The target is a BON domain-containing protein from Actinoplanes.

Target sequence: MHPIRGSDDGGQDADFDVTAWVAGLNADDRLADLAAEELSSDPRIRGSRLEISVQNGVVILQGELESEDAREAARRRAWSLPGIRDVCDVVITPMSGV

Starting nanobody, numbered sequentially: QVQLVESGGGLVQAGGSLRLSCAASGRTDSIYPMGWFRQAQGKEREFVATIYVILGTTYYTNSVKGRFTISRDDATNTVYLQMNSLKPEDTAIYYCAARGNYVIDGDEVRPQVDYWGQGTQVTVSS

This is the structural model for those sequences.
Amino acid sequence: MHPIRGSDDGGQDADFDVTAWVAGLNADDRLADLAAEELSSDPRIRGSRLEISVQNGVVILQGELESEDAREAARRRAWSLPGIRDVCDVVITPMSGV
Amino acid sequence: QVQLVESGGGLVQAGGSLRLSCAASGRTDSIYPMGWFRQAQGKEREFVATIYVILGTTYYTNSVKGRFTISRDDATNTVYLQMNSLKPEDTAIYYCAARGNYVIDGDEVRPQVDYWGQGTQVTVSS
């Protein structure tokens, strides 16, 4: 595998960090990174599609998970993150009416 | 994928007003912030305003507070920037932006992706 020089040193993402989405809220970007890492480590979640965003310390979970157990696991892991203020869980599951 | 199209730019005298529009299309049912950035000639792109959809929270750079208002029309997936009391230093290309969510899809994790419009020129003459 030939390393791509610009991609390897991370220089290609400088445009976004210049204008961080609300410069005083870089904590939201870090929390989003942590949430993605934490949630992707759980096998109950990896079998599905989950979208993650963070707004003012609130972790927003959206998408479809395979079960209510997976949904609860995602919520619990999100609540464990450092600096979290709240979890907004808008995940749907098959048979959620059962 | 999200596509962003700006409109409403133009030439206006100092003290005047303009309203910029940013229409979002494609997969617009995702929850993410949308906002405005601007770039004056010879300068780096700078943050202007953002709106967070679920919370409705808005943020502004200090130089536009009290003069600019960001808002969103959920029915048309359009974000607006109402610019009042315009000054020559507001002259810039204004870009609409949206930040896509992190996606966990099976075993893959896709990072947040930013979407940018083509930009619309705002020129404020003295």

All structures and binding changes here are computed predictions, not measurements.

## Step 1: CDR2 and CDR3

The Y52D/V103I/D114M mutation boosted predicted affinity and became the incumbent. The longer I103 kept valine's contact with target R49 and reached E51 too. D52 still lay against target Q55, and M114 only grazed target W21. The binder also shifted, so no single replacement can take the credit.

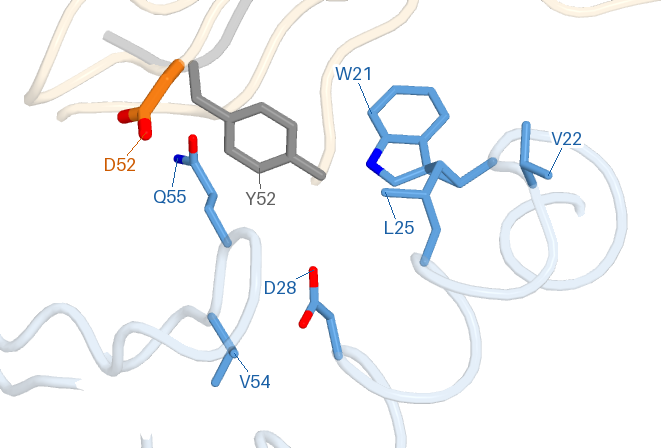
Y52D near target W21, D28 and Q55, with the old side chain gray, the new one orange and target residues blue. Throughout, dashed lines are the polar contacts of just the one model drawn; the description keeps to bonds found in a majority of the models.

## Step 2: positions 103, 104 and 106

The sequence containing I103H/I104H/G106R was predicted to bind far more loosely, with no reliable pose. Binder I104 had nestled against target L39, S40, L50 and I52, a mostly greasy patch that probably suits polar histidine poorly.

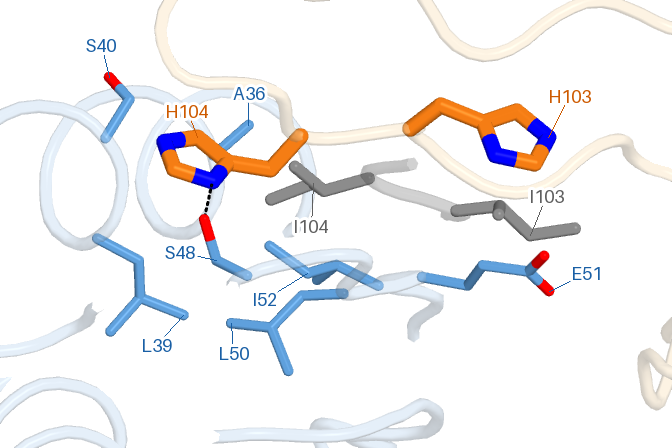
I103H/I104H near target L39, S40, L50 and E51.

## Step 3: position 101

Swapped into the incumbent, N101S left predicted binding about the same and was not kept. Asparagine had hydrogen-bonded to target E51, which the shorter serine only brushed, so that bond seemed dispensable here.

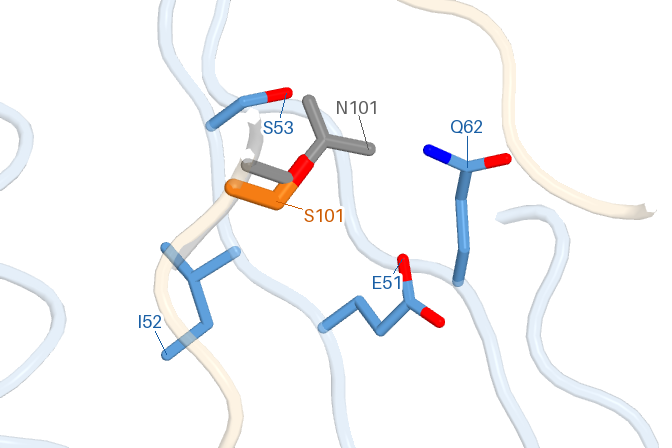
N101S near target E51, S53 and Q62.

## Step 4: CDR1 and CDR2

The S30F/D52G/I54V change seemed to hurt predicted binding. F30 traded serine's hydrogen bond to target E51 for contact with E51, Q62 and G63, while G52 nearly lost target Q55. V54 retained target I60 and C88, making the other replacements likelier culprits.

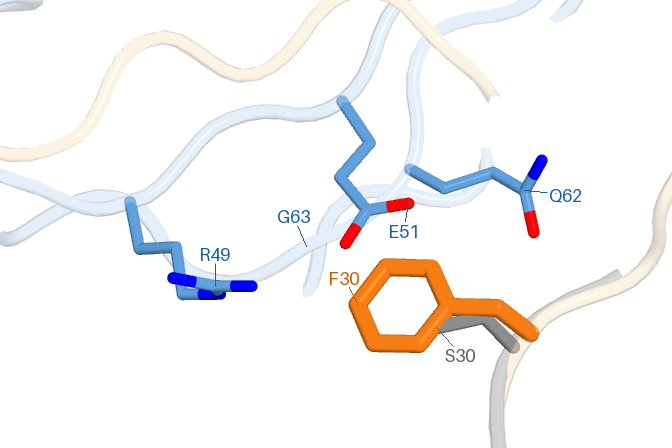
S30F near target E51, Q62 and G63.

## Step 5: position 52

With D52Y introduced, predicted affinity fell. Aspartate had rested against target Q55, and the restored tyrosine gave no dependable pose. This favored aspartate in this background, though the contacts did not explain why.

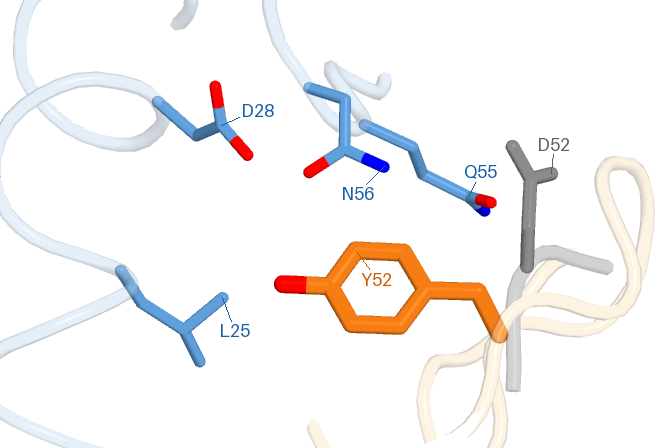
D52Y near target D28 and Q55.

## Step 6: positions 54, 103 and 106

I54K/I103F/G106P probably left the binder binding much less tightly, as modelling found no convincing pose. Lysine put a charge where I54 had met the nonpolar target I60 and C88. A bulky ring at 103 or a rigid proline at 106 could also have disrupted CDR3.

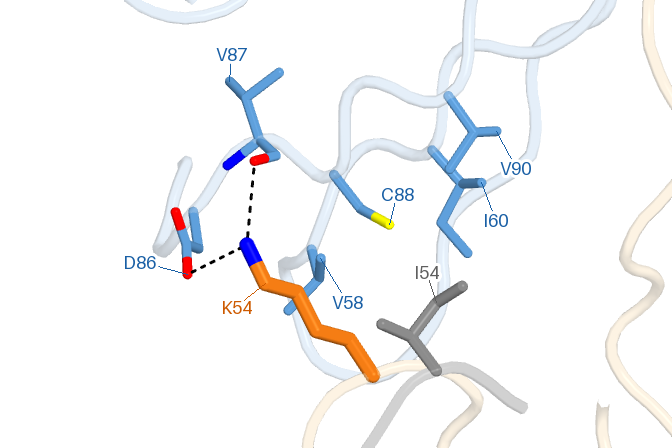
I54K near target V58, I60 and C88.

## Step 7: positions 53, 101 and 106

The V53L/N101E/G106M mutation severely compromised predicted affinity, leaving the pose uncertain. Binder N101 had hydrogen-bonded to target E51, so glutamate may have brought like charges together, although it was not tested alone.

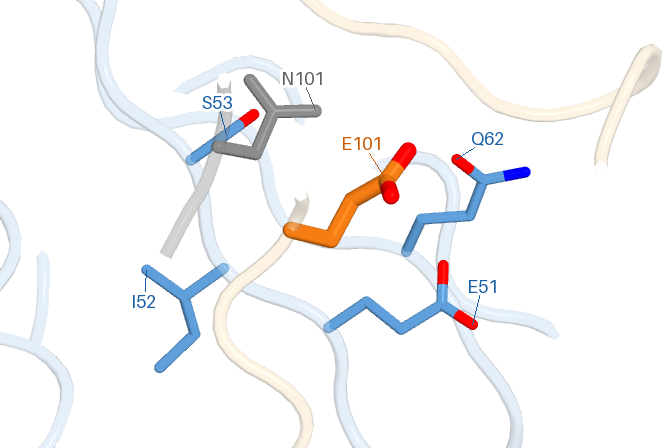
N101E near target E51 and Q62.

## Step 8: position 102

The sequence containing Y102E bound far more loosely in the prediction and had no trustworthy pose. Tyrosine had covered target A32, D33, A36 and I52, hydrogen-bonding to D33 and pairing backbones with I52. Glutamate presumably gave up nonpolar packing while repelling D33.

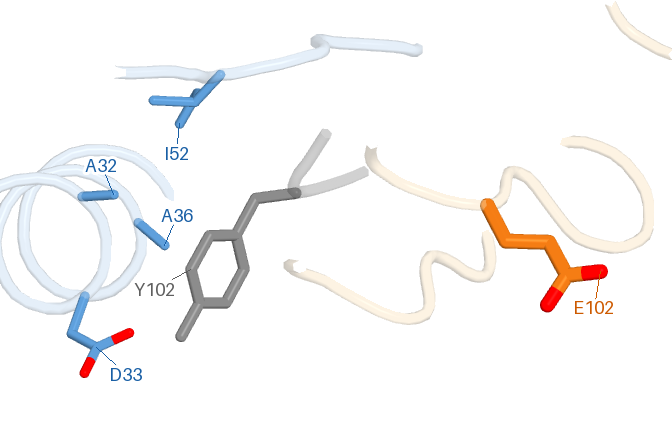
Y102E laid onto the earlier pose, near target A32, D33, A36 and I52.

## Step 9: positions 32, 52 and 54

Swapped in together, Y32F/D52F/I54V boosted predicted binding and became the incumbent. F52 kept target Q55 and added F16 and W21, plausibly useful aromatic packing. V54 preserved isoleucine's partners, and position 32 still made no lasting contact. As the binder shifted, its framework F37 left target W21 for I4, V18 and V22.

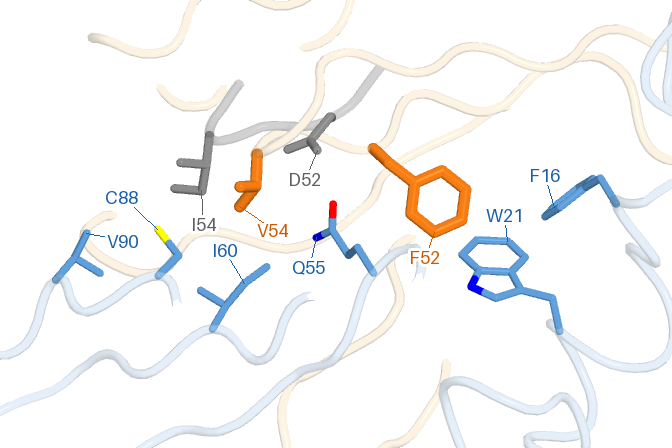
D52F/I54V near target F16, W21, Q55 and I60.

## Step 10: positions 59, 99 and 106

The Y59G/R99K/G106D change appeared to hurt modelled binding. K99 preserved the salt bridge to target D29 but lost arginine's packing and hydrogen bond with W21. G59 lost target D13 and F16, and D106 lost glycine's backbone bonds to target R46 and S48. Any of these may have contributed.

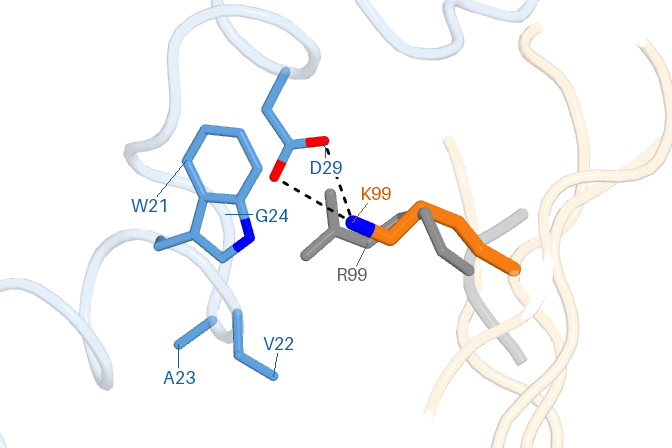
R99K near target W21 and D29.

## Step 11: positions 31, 55 and 102

With I31L/L55S/Y102F in place, computed affinity fell. F102 packed as tyrosine had but, lacking the hydroxyl, lost the hydrogen bond to target D33. L31 retained target Q62, and S55 only skimmed target Q55. The missing bond was just one possible cause.

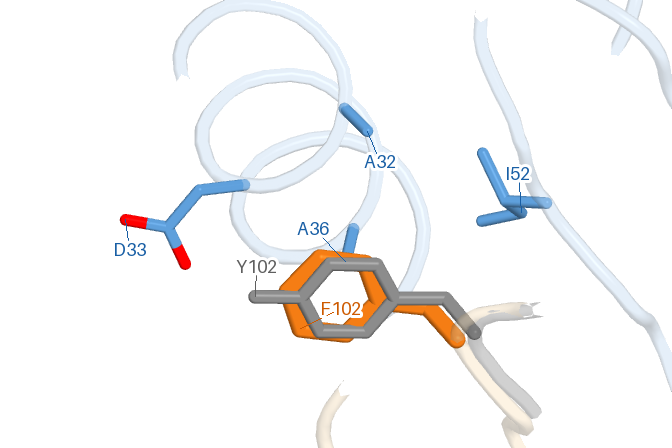
Y102F near target D33, A36 and I52.

## Step 12: positions 59, 102 and 106

Y59W/Y102L/G106T probably left predicted binding about as tight, and the incumbent stayed. L102 held target A36 and I52, including the backbone bond, but released A32 and D33. W59 had no stable contact, and T106 lost glycine's backbone bonds. These losses were tolerated, which argues against the D33 bond alone explaining step 11.

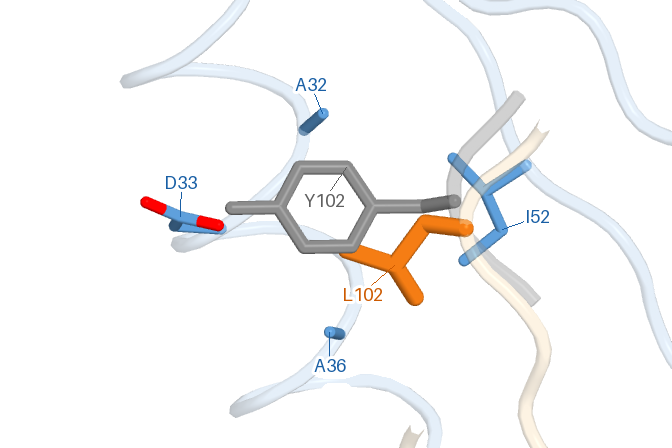
Y102L near target A32, D33, A36 and I52.

## Step 13: positions 33, 59 and 104

The P33N/Y59L/I104V mutation sharply compromised predicted affinity. The shorter V104 kept target S40 and the backbone bond to L50 but stopped packing against L39, I45, L50 and I52, suggesting an underfilled patch. N33 still met target W21, but L59 lost its contacts and the binder moved, so the blame may be shared.

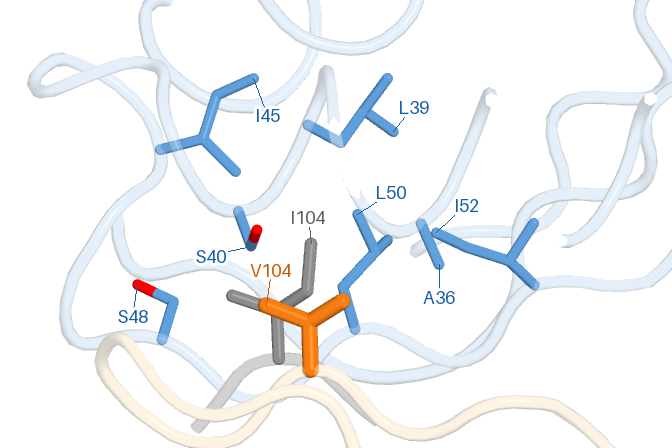
I104V near target L39, S40, I45, L50 and I52.

## Step 14: positions 53, 55 and 59

The sequence containing V53I/L55T/Y59W was modelled as binding much more loosely. W59 kept target F16 but not D13, and the already faint contacts at binder positions 53 and 55 dwindled. Binder F52 also lost target W21. These modest changes did not readily explain so large a drop.

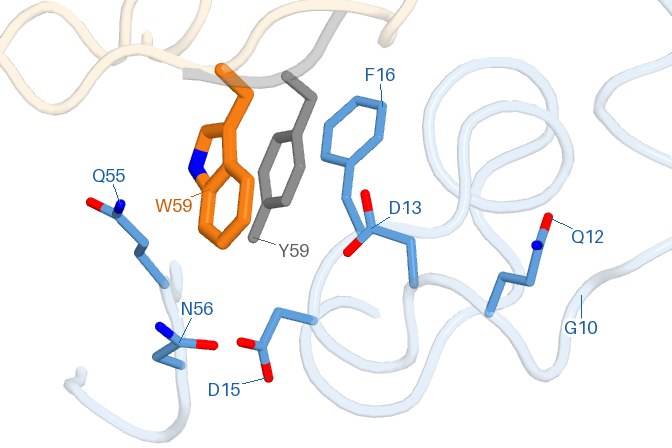
Y59W near target D13 and F16.

## Step 15: position 105

Placed in the incumbent, D105N boosted predicted binding and was carried forward. Aspartate had lain against target R49, whereas asparagine only grazed S48 and R49. Elsewhere, binder K65 gained a salt bridge to target D13. The local contacts did not explain the gain, but a negative charge here was apparently unnecessary.

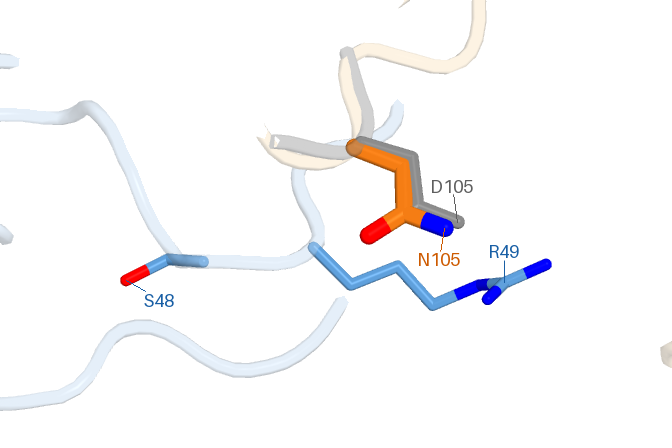
D105N near target S48 and R49.

## Step 16: positions 33, 52 and 108

The P33R/F52D/E108K change seemed to help predicted binding and became the incumbent. Proline had only brushed target W21 and Q55. In a shifted pose, R33 lay against target L25, formed a salt bridge with D28 and hydrogen-bonded to the V54 backbone. That plausibly outweighed D52 losing target F16 and W21 and sitting near the like-charged D28. Position 108 remained without steady contact.

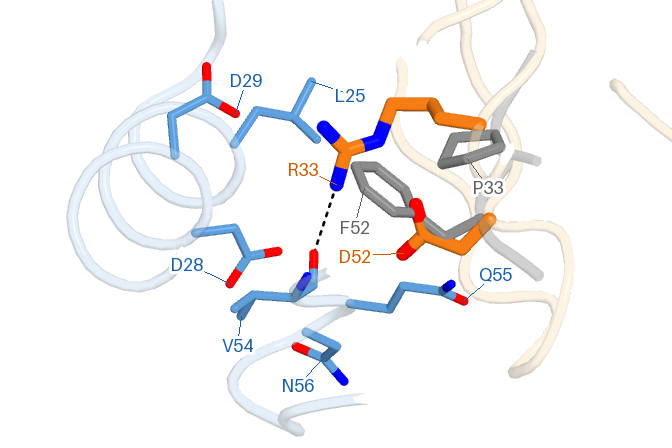
P33R/F52D near target L25, D28, V54 and Q55, with the old binder laid onto the new pose.

## Step 17: positions 99, 101 and 104

With R99L/N101S/I104L introduced, predicted affinity fell steeply and no credible pose emerged. Leucine could not replace R99's salt bridge to target D29, and it changed the side-chain shape facing target L39 and L50 at position 104. N101S had been neutral earlier, although asparagine now bonded to target Q62 as well as E51.

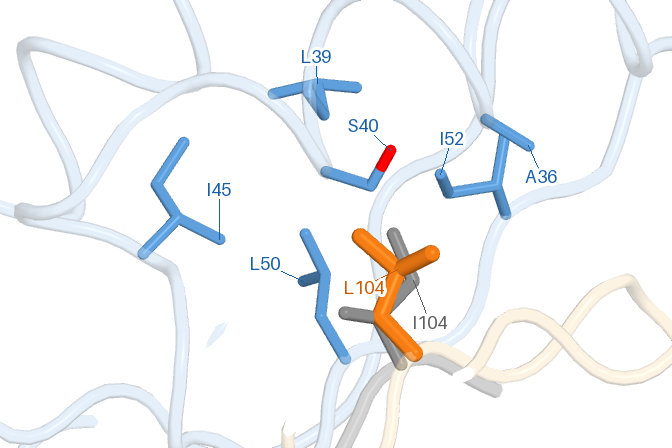
I104L near target L39, S40 and L50.

## Step 18: positions 30, 32 and 111

S30Q/F32T/P111M probably left the binder binding far less tightly, with modelling unable to place it reliably. Binder S30 had hydrogen-bonded to target E51, F32 had come to rest on target S53 and Q55, and P111 had met target A14. Lost ring packing or altered loop shape could be responsible.

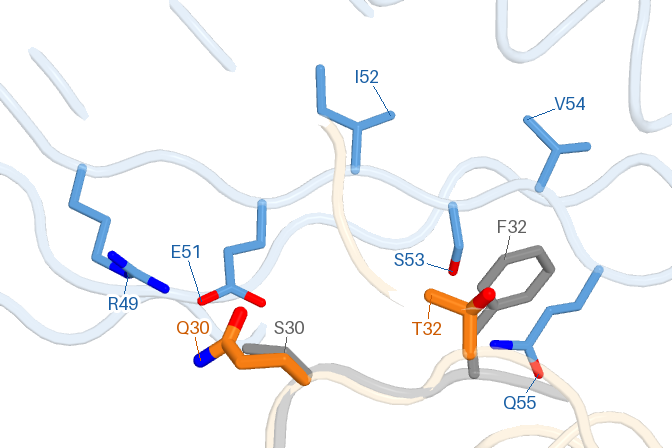
S30Q/F32T laid onto the earlier pose, near target E51, S53 and Q55.

## What the predictions favor

The best design came from step 16, with a confidently modelled interface and far better predicted binding than the start. It carried Y32F/P33R/Y52D/I54V/V103I/D105N/E108K/D114M.

Final sequence: QVQLVESGGGLVQAGGSLRLSCAASGRTDSIFRMGWFRQAQGKEREFVATIDVVLGTTYYTNSVKGRFTISRDDATNTVYLQMNSLKPEDTAIYYCAARGNYIINGDKVRPQVMYWGQGTQVTVSS

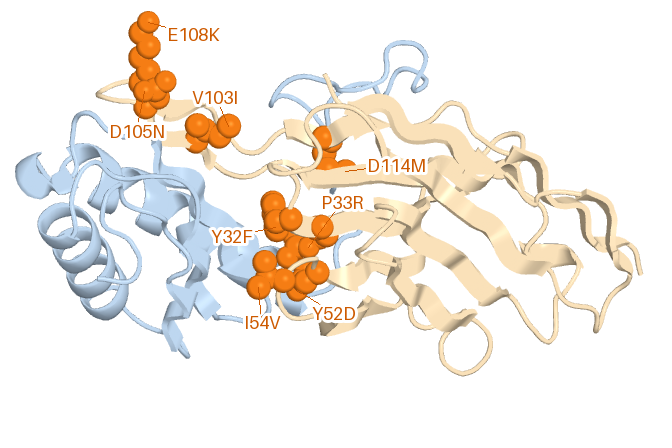
The final complex, with the target pale blue, the binder pale orange and side chains that differ from the start as orange spheres.

The predictions favored a CDR3 that paired backbones with target L50 and I52 and covered the nearby nonpolar surface. That meant tyrosine at binder 102, with leucine tolerated in one combination, and isoleucine at 104. Every variant replacing I104 fared far worse, though each carried other replacements.

Arginines at binder 33 and 99 complemented target D28 and D29, while the small polar S30 and N101 served target E51. Binder F32, V54 and L55 lay around target Q55, and framework F37 and F47 covered target W21. Position 52 depended on context, accepting aspartate or phenylalanine, and 105 preferred asparagine to aspartate.

The clearest things to avoid were glutamate at 102 and, in the background tested, tyrosine at 52. Combined replacements also cautioned against an acid at 101, a charge at 54, a smaller or polar residue at 104, and removing the positive charge at 99.